Side-chain replacements in a nanobody directed at a helix-turn-helix regulator

A protein surface that mixes hydrophobic side chains, polar groups and exposed backbone poses a double problem: a binder must shield the nonpolar parts from water while supplying hydrogen-bond partners to the polar groups it buries. The site considered here, on a helix-turn-helix transcriptional regulator from Alphaproteobacteria, spreads such a mixture across helices, loops and a short strand.

Target sequence: MLHSAQIRAARGLLDWSRDDLARKAGLGLSTVQRMERGSGIAQGHAGNLWRLQQALEAAGVTFTPPDAAGGPGVRLASIPADASTSADG

Starting nanobody (VHH) sequence: EVQLVESGGRLVRTGGSLRLSCAASGRTFSDYDMGWFRQAPGKEREVVAAIFSIDGDTWHADFVKGRFTISRDNAKNTVYLQMNSLKPEDTAVYYCAAKLSSKGYIGKMYWGQGTQVTVSS

Predicted starting complex, target first:
Amino acid sequence: MLHSAQIRAARGLLDWSRDDLARKAGLGLSTVQRMERGSGIAQGHAGNLWRLQQALEAAGVTFTPPDAAGGPGVRLASIPADASTSADG
Amino acid sequence: EVQLVESGGRLVRTGGSLRLSCAASGRTFSDYDMGWFRQAPGKEREVVAAIFSIDGDTWHADFVKGRFTISRDNAKNTVYLQMNSLKPEDTAVYYCAAKLSSKGYIGKMYWGQGTQVTVSS
Repeated sequence: MLHSAQIRAARGLLDWSRDDLARKAGLGLSTVQRMERGSGIAQGHAGNLWRLQQALEAAGVTFTPPDAAGGPGVRLASIPADASTSADG
Repeated sequence: EVQLVESGGRLVRTGGSLRLSCAASGRTFSDYDMGWFRQAPGKEREVVAAIFSIDGDTWHADFVKGRFTISRDNAKNTVYLQMNSLKPEDTAVYYCAAKLSSKGYIGKMYWGQGTQVTVSS
């Protein structure tokens, strides 16, 4: 399963709204909101949680398991290509 | 480290049946949730079915309900997908996936290489 904090962090790294995440994962907005609520394992149907993780990983997020260096986390797989894009362009 | 190897994909006729296997290797498989995904040409990879390590509970996507059944043989460290009443739209590369889900600690999804299933009309 996914930890709700990891979902929120991953969405933040992608600069996605909850609605964006719902669209990419093929889920309802209320489903995403429920999965992100709280401080533990995300609540939701197993297939929907797998769809959510798959969508986030397909968009360039890597989930980091806990290890000797730290607890569970998330990171971008690479530096975003649009980092040089500005609002004036 | 978990390694996944799928097998069993082949050409079958509409209405036929096929069983896919996913052999997992690694130090600990009991803490991993397992699932099957598929990817048709030009489409995104989509989840088909899942089985949880802790209680053996299963989930199946609506588009395969009543036709596909995921199962697990802990002694063989193997996950299966029984596919019945196959349709041409089931044609895809099928991937086994695994992820650690112990007590809310989550690692990345591990993927097998995929096995091709082709359903002819």

All structures and binding outcomes are computed, and experiments might show otherwise. Each round is compared with the baseline, the best design up to that point. Numbering is sequential along each chain and follows no antibody scheme.

Round 1. G35F puts an aromatic ring on a CDR1 glycine, whose contacts are unknown because the starting design cannot be placed reliably on the target. If this replacement were made, binding would probably be compromised. The variant cannot be placed either, so no contact explains the result, and glycine stays.

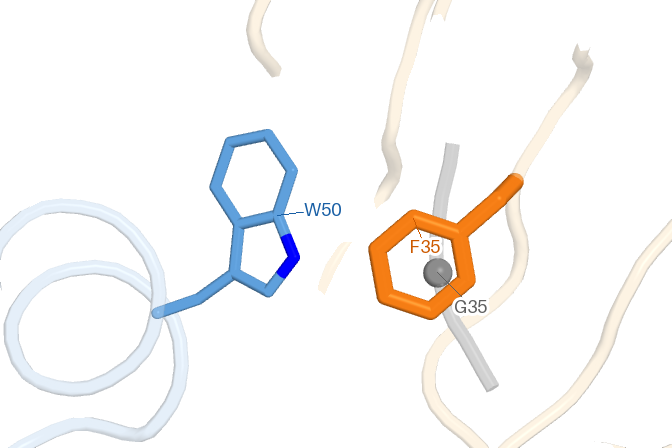
G35F is shown with target W50, with the old residue in gray, the new side chain in orange and the target in blue. Dashes in these pictures mark polar contacts in a single prediction; a bond that most other predictions lack is treated as absent in the text.

Round 2. A50K in CDR2 and G104D in CDR3 add charges at two small residues with no established partners. The variant is predicted to lose affinity for the target. Its binding geometry is uncertain and the two effects cannot be separated; neither replacement is kept.

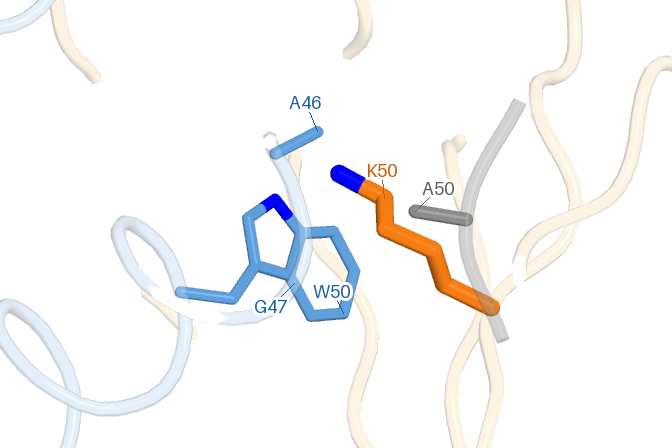
Binder replacement A50K is shown with target A46, G47 and W50.

Round 3. G35W returns to the CDR1 glycine, still without known contacts, and installs an indole. The modelled grip on the target loosens, and the baseline stands. No dependable structure emerges, although the results for both aromatic residues suggest limited room at this position.

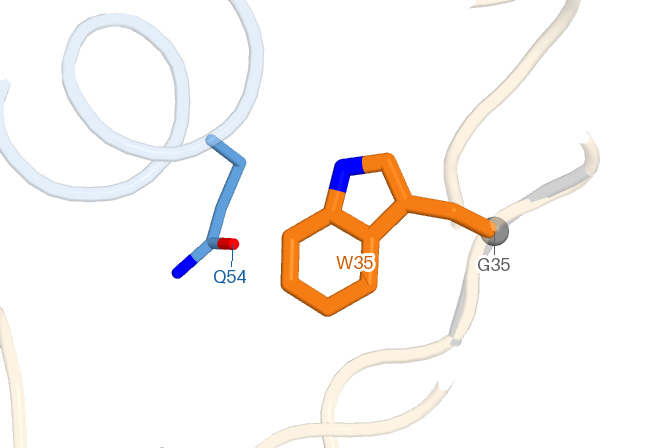
G35W is shown with target Q54, with the old binder superposed on the new pose.

Round 4. M109L exchanges a flexible CDR3 methionine, whose partners are undefined, for a branched residue of similar size. When it is introduced, predicted binding holds about steady. The complex remains too uncertain to interpret, and methionine is retained.

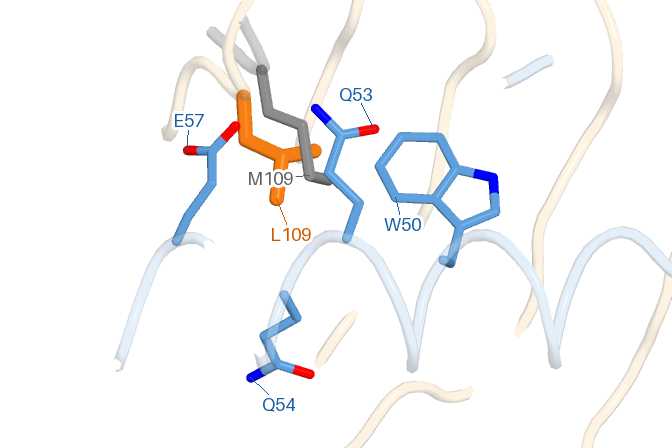
M109L is shown with target W50, Q53, Q54 and E57.

Round 5. K99W and G107L add hydrophobic bulk at two CDR3 positions that have no assigned contacts. In computed binding, the variant underperforms the baseline and is set aside. Without a reliable placement, the loss cannot be traced to either replacement.

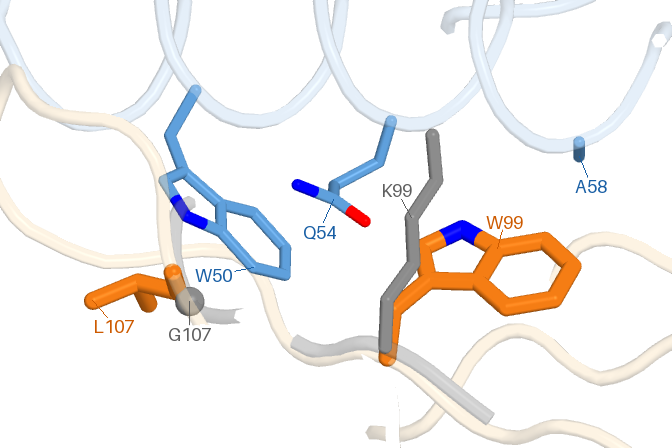
K99W and G107L are shown with target W50, Q54 and A58, with the old binder superposed on the new pose.

Round 6. D33F trades a CDR1 carboxylate for a ring, while K103R preserves a positive charge in CDR3; neither original residue has known partners. Carrying both, the nanobody is expected to bind worse than the baseline. Its unresolved orientation offers no explanation, and the pair is dropped.

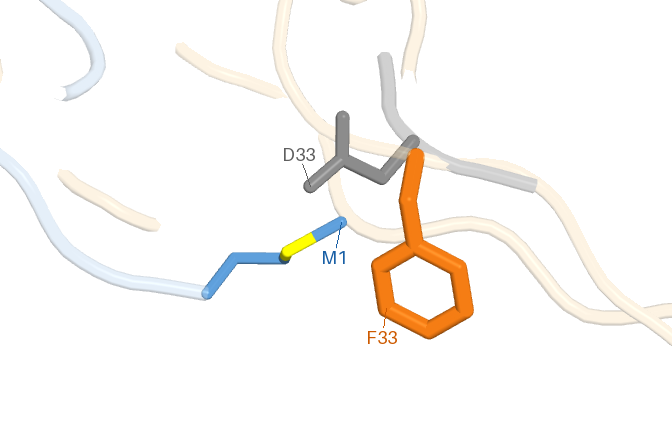
D33F is shown with target M1, with the old binder superposed on the new pose.

Round 7. F52L replaces a CDR2 phenylalanine of undetermined contacts with a smaller aliphatic residue. Were this replacement made, binding would probably improve. The complex is now modelled with confidence, with L52 only grazing target A46. So slight a contact hardly explains the gain, and removing the ring may instead relieve an obstruction. F52L enters the baseline.

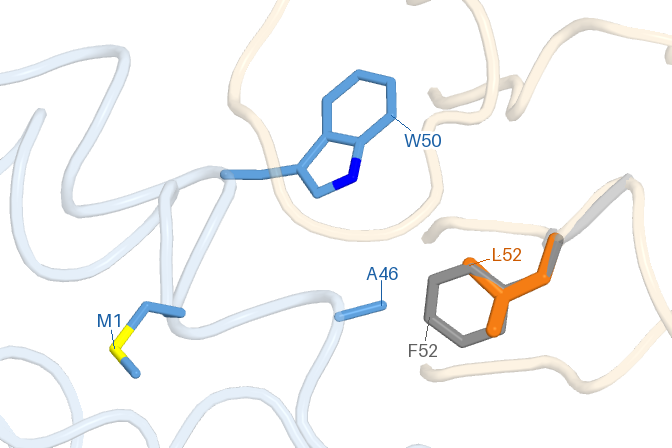
F52L is shown with target M1, A46 and W50.

Round 8. A97R and A98D alter the start of CDR3, where A97 rests against target W50 and A98 just brushes it. The variant is predicted to lose much of its affinity and is discarded. It no longer adopts a well-defined position. Larger, charged residues plausibly fit poorly against the indole, though their separate effects are unknown.

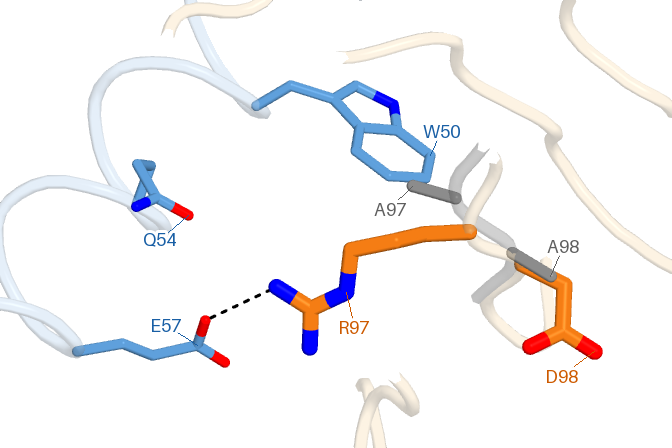
A97R and A98D are shown with target W50, Q54 and E57.

Round 9. I106T shortens a CDR3 residue that contacts target H3, Q6, I7, L49, Q53 and F63 and hydrogen-bonds to Q6 through its backbone. The computed grip tightens greatly. T106 keeps the backbone bond and settles against target L2 and F63. Elsewhere, binder D33 gains a hydrogen bond to the target M1 backbone, binder V47 and A50 meet target G47 and W50 respectively, and binder Y105 leaves target L2. A more compact side chain may allow the whole interface to seat better. I106T is carried forward.

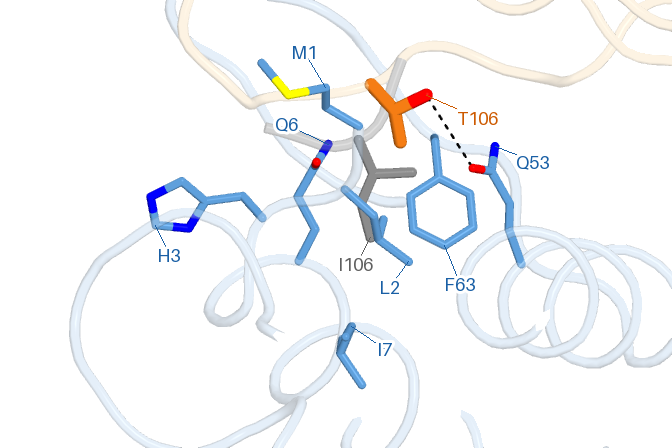
I106T is shown with target M1, L2, H3, Q6, I7, Q53 and F63.

Round 10. M109N places a short amide where methionine lies along target helix residues W50, Q53, Q54 and E57, its backbone hydrogen-bonded to E57. On its introduction, predicted binding declines sharply. N109 retains the W50 and E57 contacts and adds hydrogen bonds to both, but no longer reaches Q53 or Q54. Binder D33 also meets target W50, and binder Y105 bonds to target H3. The added polar interactions apparently cannot repay the loss of broad nonpolar coverage, so methionine stays.

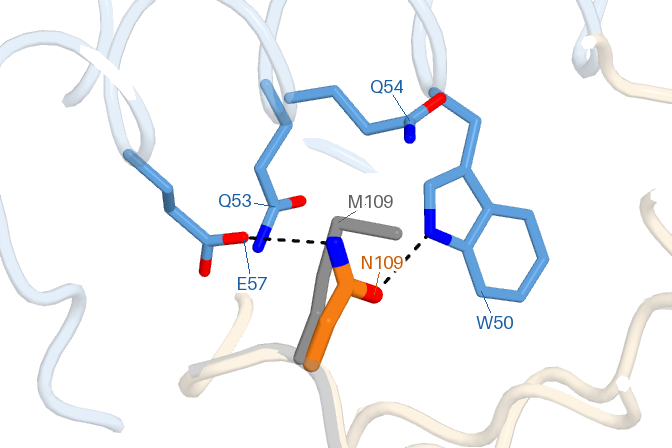
M109N is shown with target W50, Q53, Q54 and E57.

Round 11. K99Y replaces a CDR3 lysine that lies against target W50 and Q53 and hydrogen-bonds to both Q53 and the M1 backbone. The variant's predicted binding falls far short of the baseline, and it is not kept. No reliable complex is obtained; a rigid phenol may be unable to reproduce the bridge made by lysine.

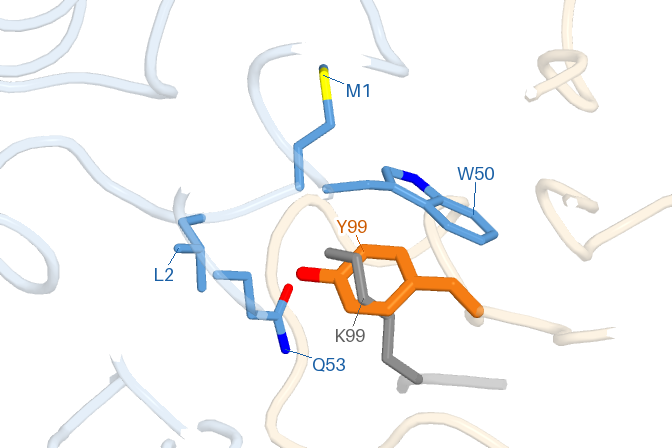
K99Y is shown with target M1, L2, W50 and Q53.

Round 12. K99L removes the same link to target M1, W50 and Q53, while Y105V shrinks a CDR3 tyrosine that touches target H3, Q6 and P72. With both replacements, the nanobody is expected to bind far worse than the baseline. Its contacts cannot be assigned, and this round alone does not apportion the loss. Both original residues remain.

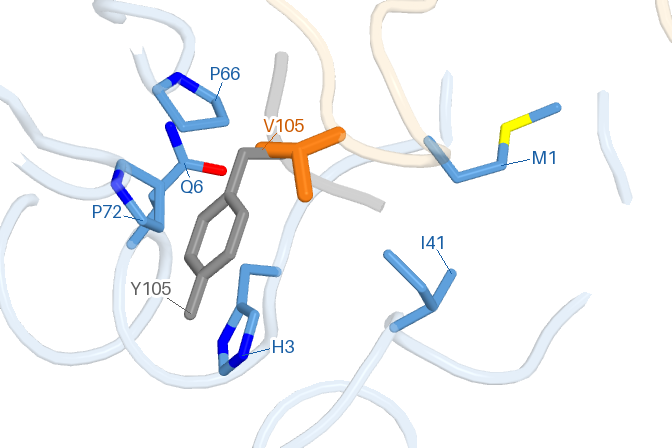
Y105V is shown with target M1, H3, Q6, I41, P66 and P72.

Round 13. K99L is now made alone, at the lysine bridging target M1 and Q53 beside W50. With this replacement, binding would probably be severely compromised. Leucine still touches W50 and Q53 but forms neither hydrogen bond. Binder D33, A50 and L100 also lose their respective contacts with target M1, W50 and P65. Nonpolar contact alone appears insufficient here, and lysine is retained.

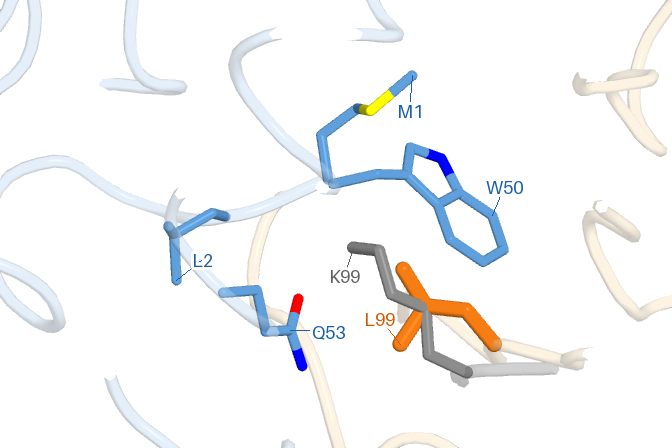
K99L is shown with target M1, L2, W50 and Q53.

Round 14. K99M keeps a long, unbranched chain but removes the ammonium group that bonds to target M1 and Q53. The variant is predicted to suffer a large loss of affinity and is not adopted. Its placement is uncertain, but the outcome suggests that mimicking the shape of lysine is not enough.

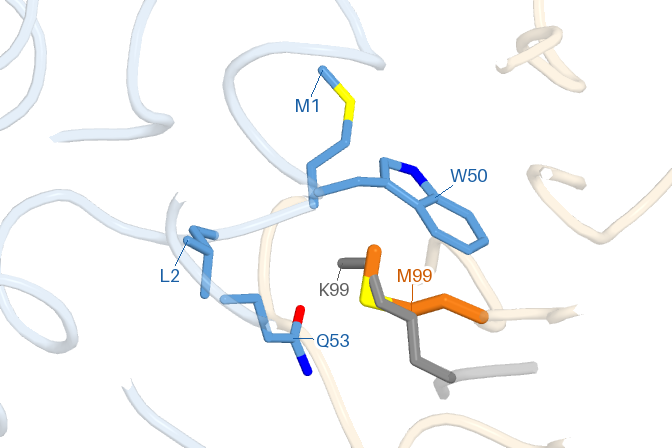
K99M is shown with target M1, L2, W50 and Q53.

Round 15. T106Q lengthens the residue that sits against target L2 and F63 and bonds through its backbone to Q6. The modelled grip loosens markedly. Q106 keeps the L2 and Q6 interactions, touches target M1 and bonds to its backbone, but gives up F63; binder D33 gains contact with target W50. As with isoleucine, the larger side chain may suit this space poorly. Threonine stays.

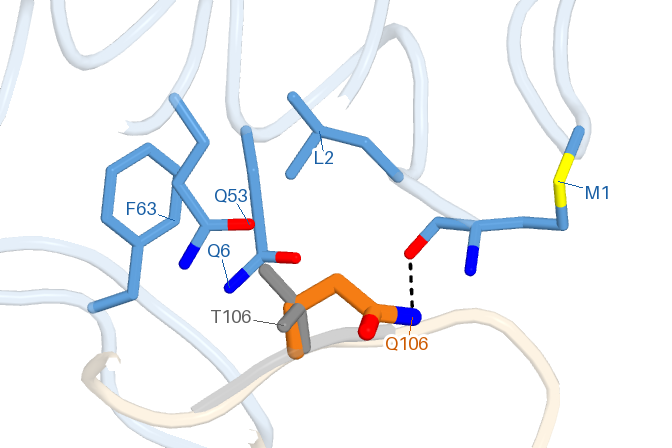
T106Q is shown with target M1, L2, Q6, Q53 and F63.

Round 16. K99Q substitutes a neutral amide for the lysine engaging target M1, W50 and Q53. When it is introduced, computed binding drops steeply. Q99 touches W50 and hydrogen-bonds to W50 and Q53, but not to M1. Binder D33 and L100 release target M1 and P65, binder A50 and L52 move against target A46, and binder W59 trades A46 for a hydrogen bond to target N48. Lysine remains, its combination of reach and charge seemingly unmatched by the other residues tried.

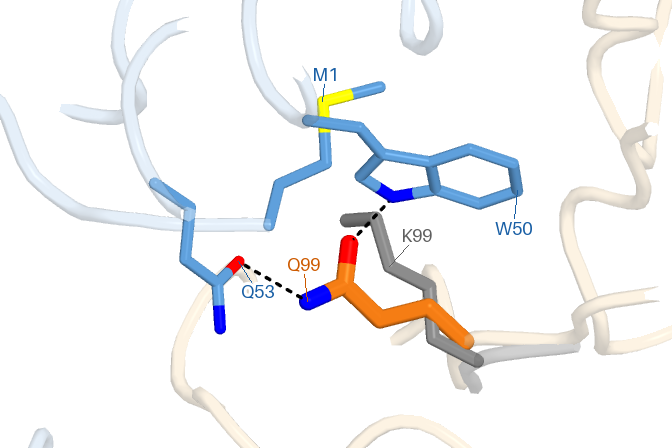
K99Q is shown with target M1, W50 and Q53, with the old binder superposed on the new pose.

Round 17. D33M replaces the aspartate bonded to the target M1 backbone, and Y105Q replaces the ring lying against target H3, Q6 and P72. The variant is predicted to underperform the baseline by a wide margin and is set aside. It has no dependable bound geometry, and loss of the carboxylate, the ring or both could be responsible.

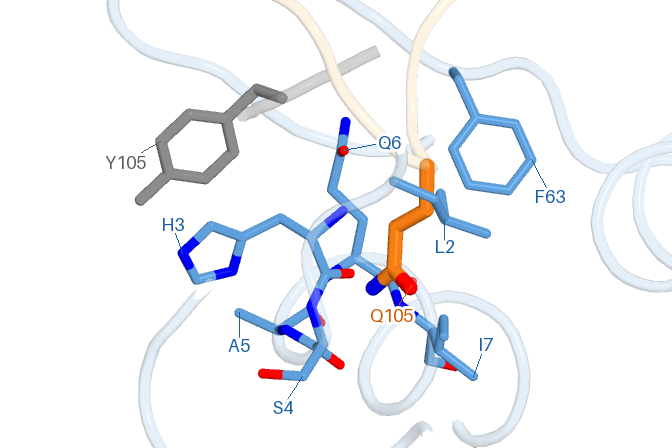
Y105Q is shown with target L2 through I7 and F63, with the variant superposed on the earlier design's pose.

Round 18. S102R extends a CDR3 serine touching target P66, and T106V swaps a hydroxyl for a methyl group beside target L2 and F63. Carrying both, the nanobody is expected to bind better than the baseline. R102 keeps the P66 contact and adds a hydrogen bond to its backbone, while V106 preserves the contacts of threonine, including the backbone bond to target Q6. Binder Y105 gains a hydrogen bond to target H3, and binder K99 stops packing against target Q53 but still bonds to it. The reach of arginine, the nonpolar surface of valine or both may contribute, and both replacements are kept.

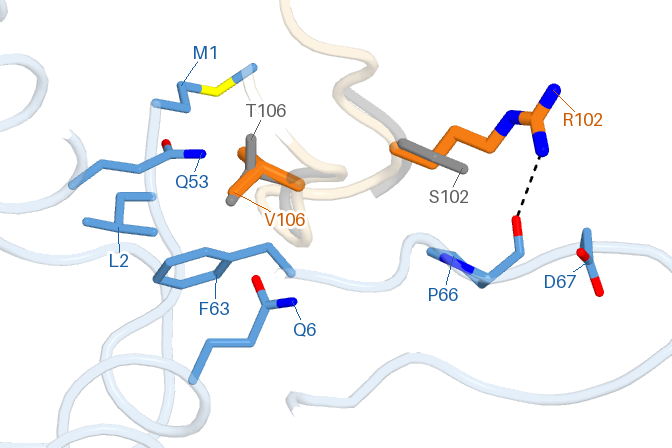
T106V and S102R are shown with target M1, L2, Q6, Q53, F63, P66 and D67.

The best design overall carries F52L, S102R and I106V relative to the start. It has a confidently modelled interface and is predicted to bind far better than the starting nanobody.

Final sequence: EVQLVESGGRLVRTGGSLRLSCAASGRTFSDYDMGWFRQAPGKEREVVAAILSIDGDTWHADFVKGRFTISRDNAKNTVYLQMNSLKPEDTAVYYCAAKLSRKGYVGKMYWGQGTQVTVSS

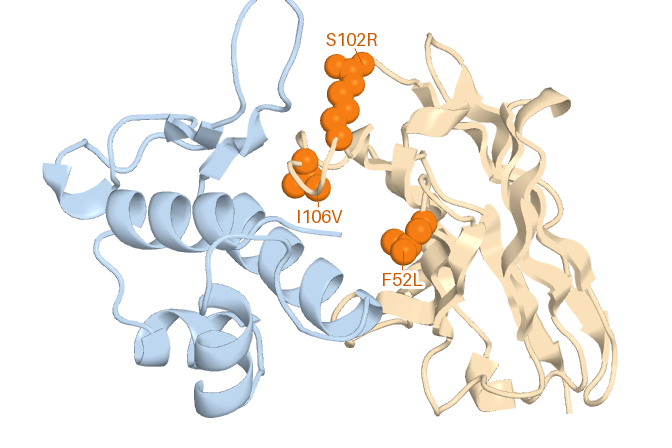
The whole final complex is shown with the target in pale blue, the binder in pale orange and the side chains that differ from the start as orange spheres.

For this target, the predictions favor a CDR3 that joins the target's N-terminal residues to its W50 helix and the region around F63. Binder position 99 is best served by lysine, which bridges the target M1 backbone and Q53. Position 106 favors a compact, β-branched residue, threonine or valine, against target L2 and F63, and position 109 a sizeable hydrophobic side chain such as methionine along the helix. Leucine is preferred to phenylalanine at binder position 52, which finally rests against target M1. Binder D33, R102 and Y105 hydrogen-bond to target M1, P66 and H3 respectively, though none is varied alone.

Around these positions, binder F37, A50 and A97 help enclose target W50, and binder W59 covers target H45 to G47. The backbone of binder G104 and V106 to M109 supplies hydrogen bonds to target H3, Q6, Q53, F63 and E57. Within the binder, the predictions disfavor aromatic bulk at 35, the charged pair tried at 97 and 98, neutral substitutes at 99, longer side chains at 106 and a short amide at 109, even where the replacement adds hydrogen bonds of its own.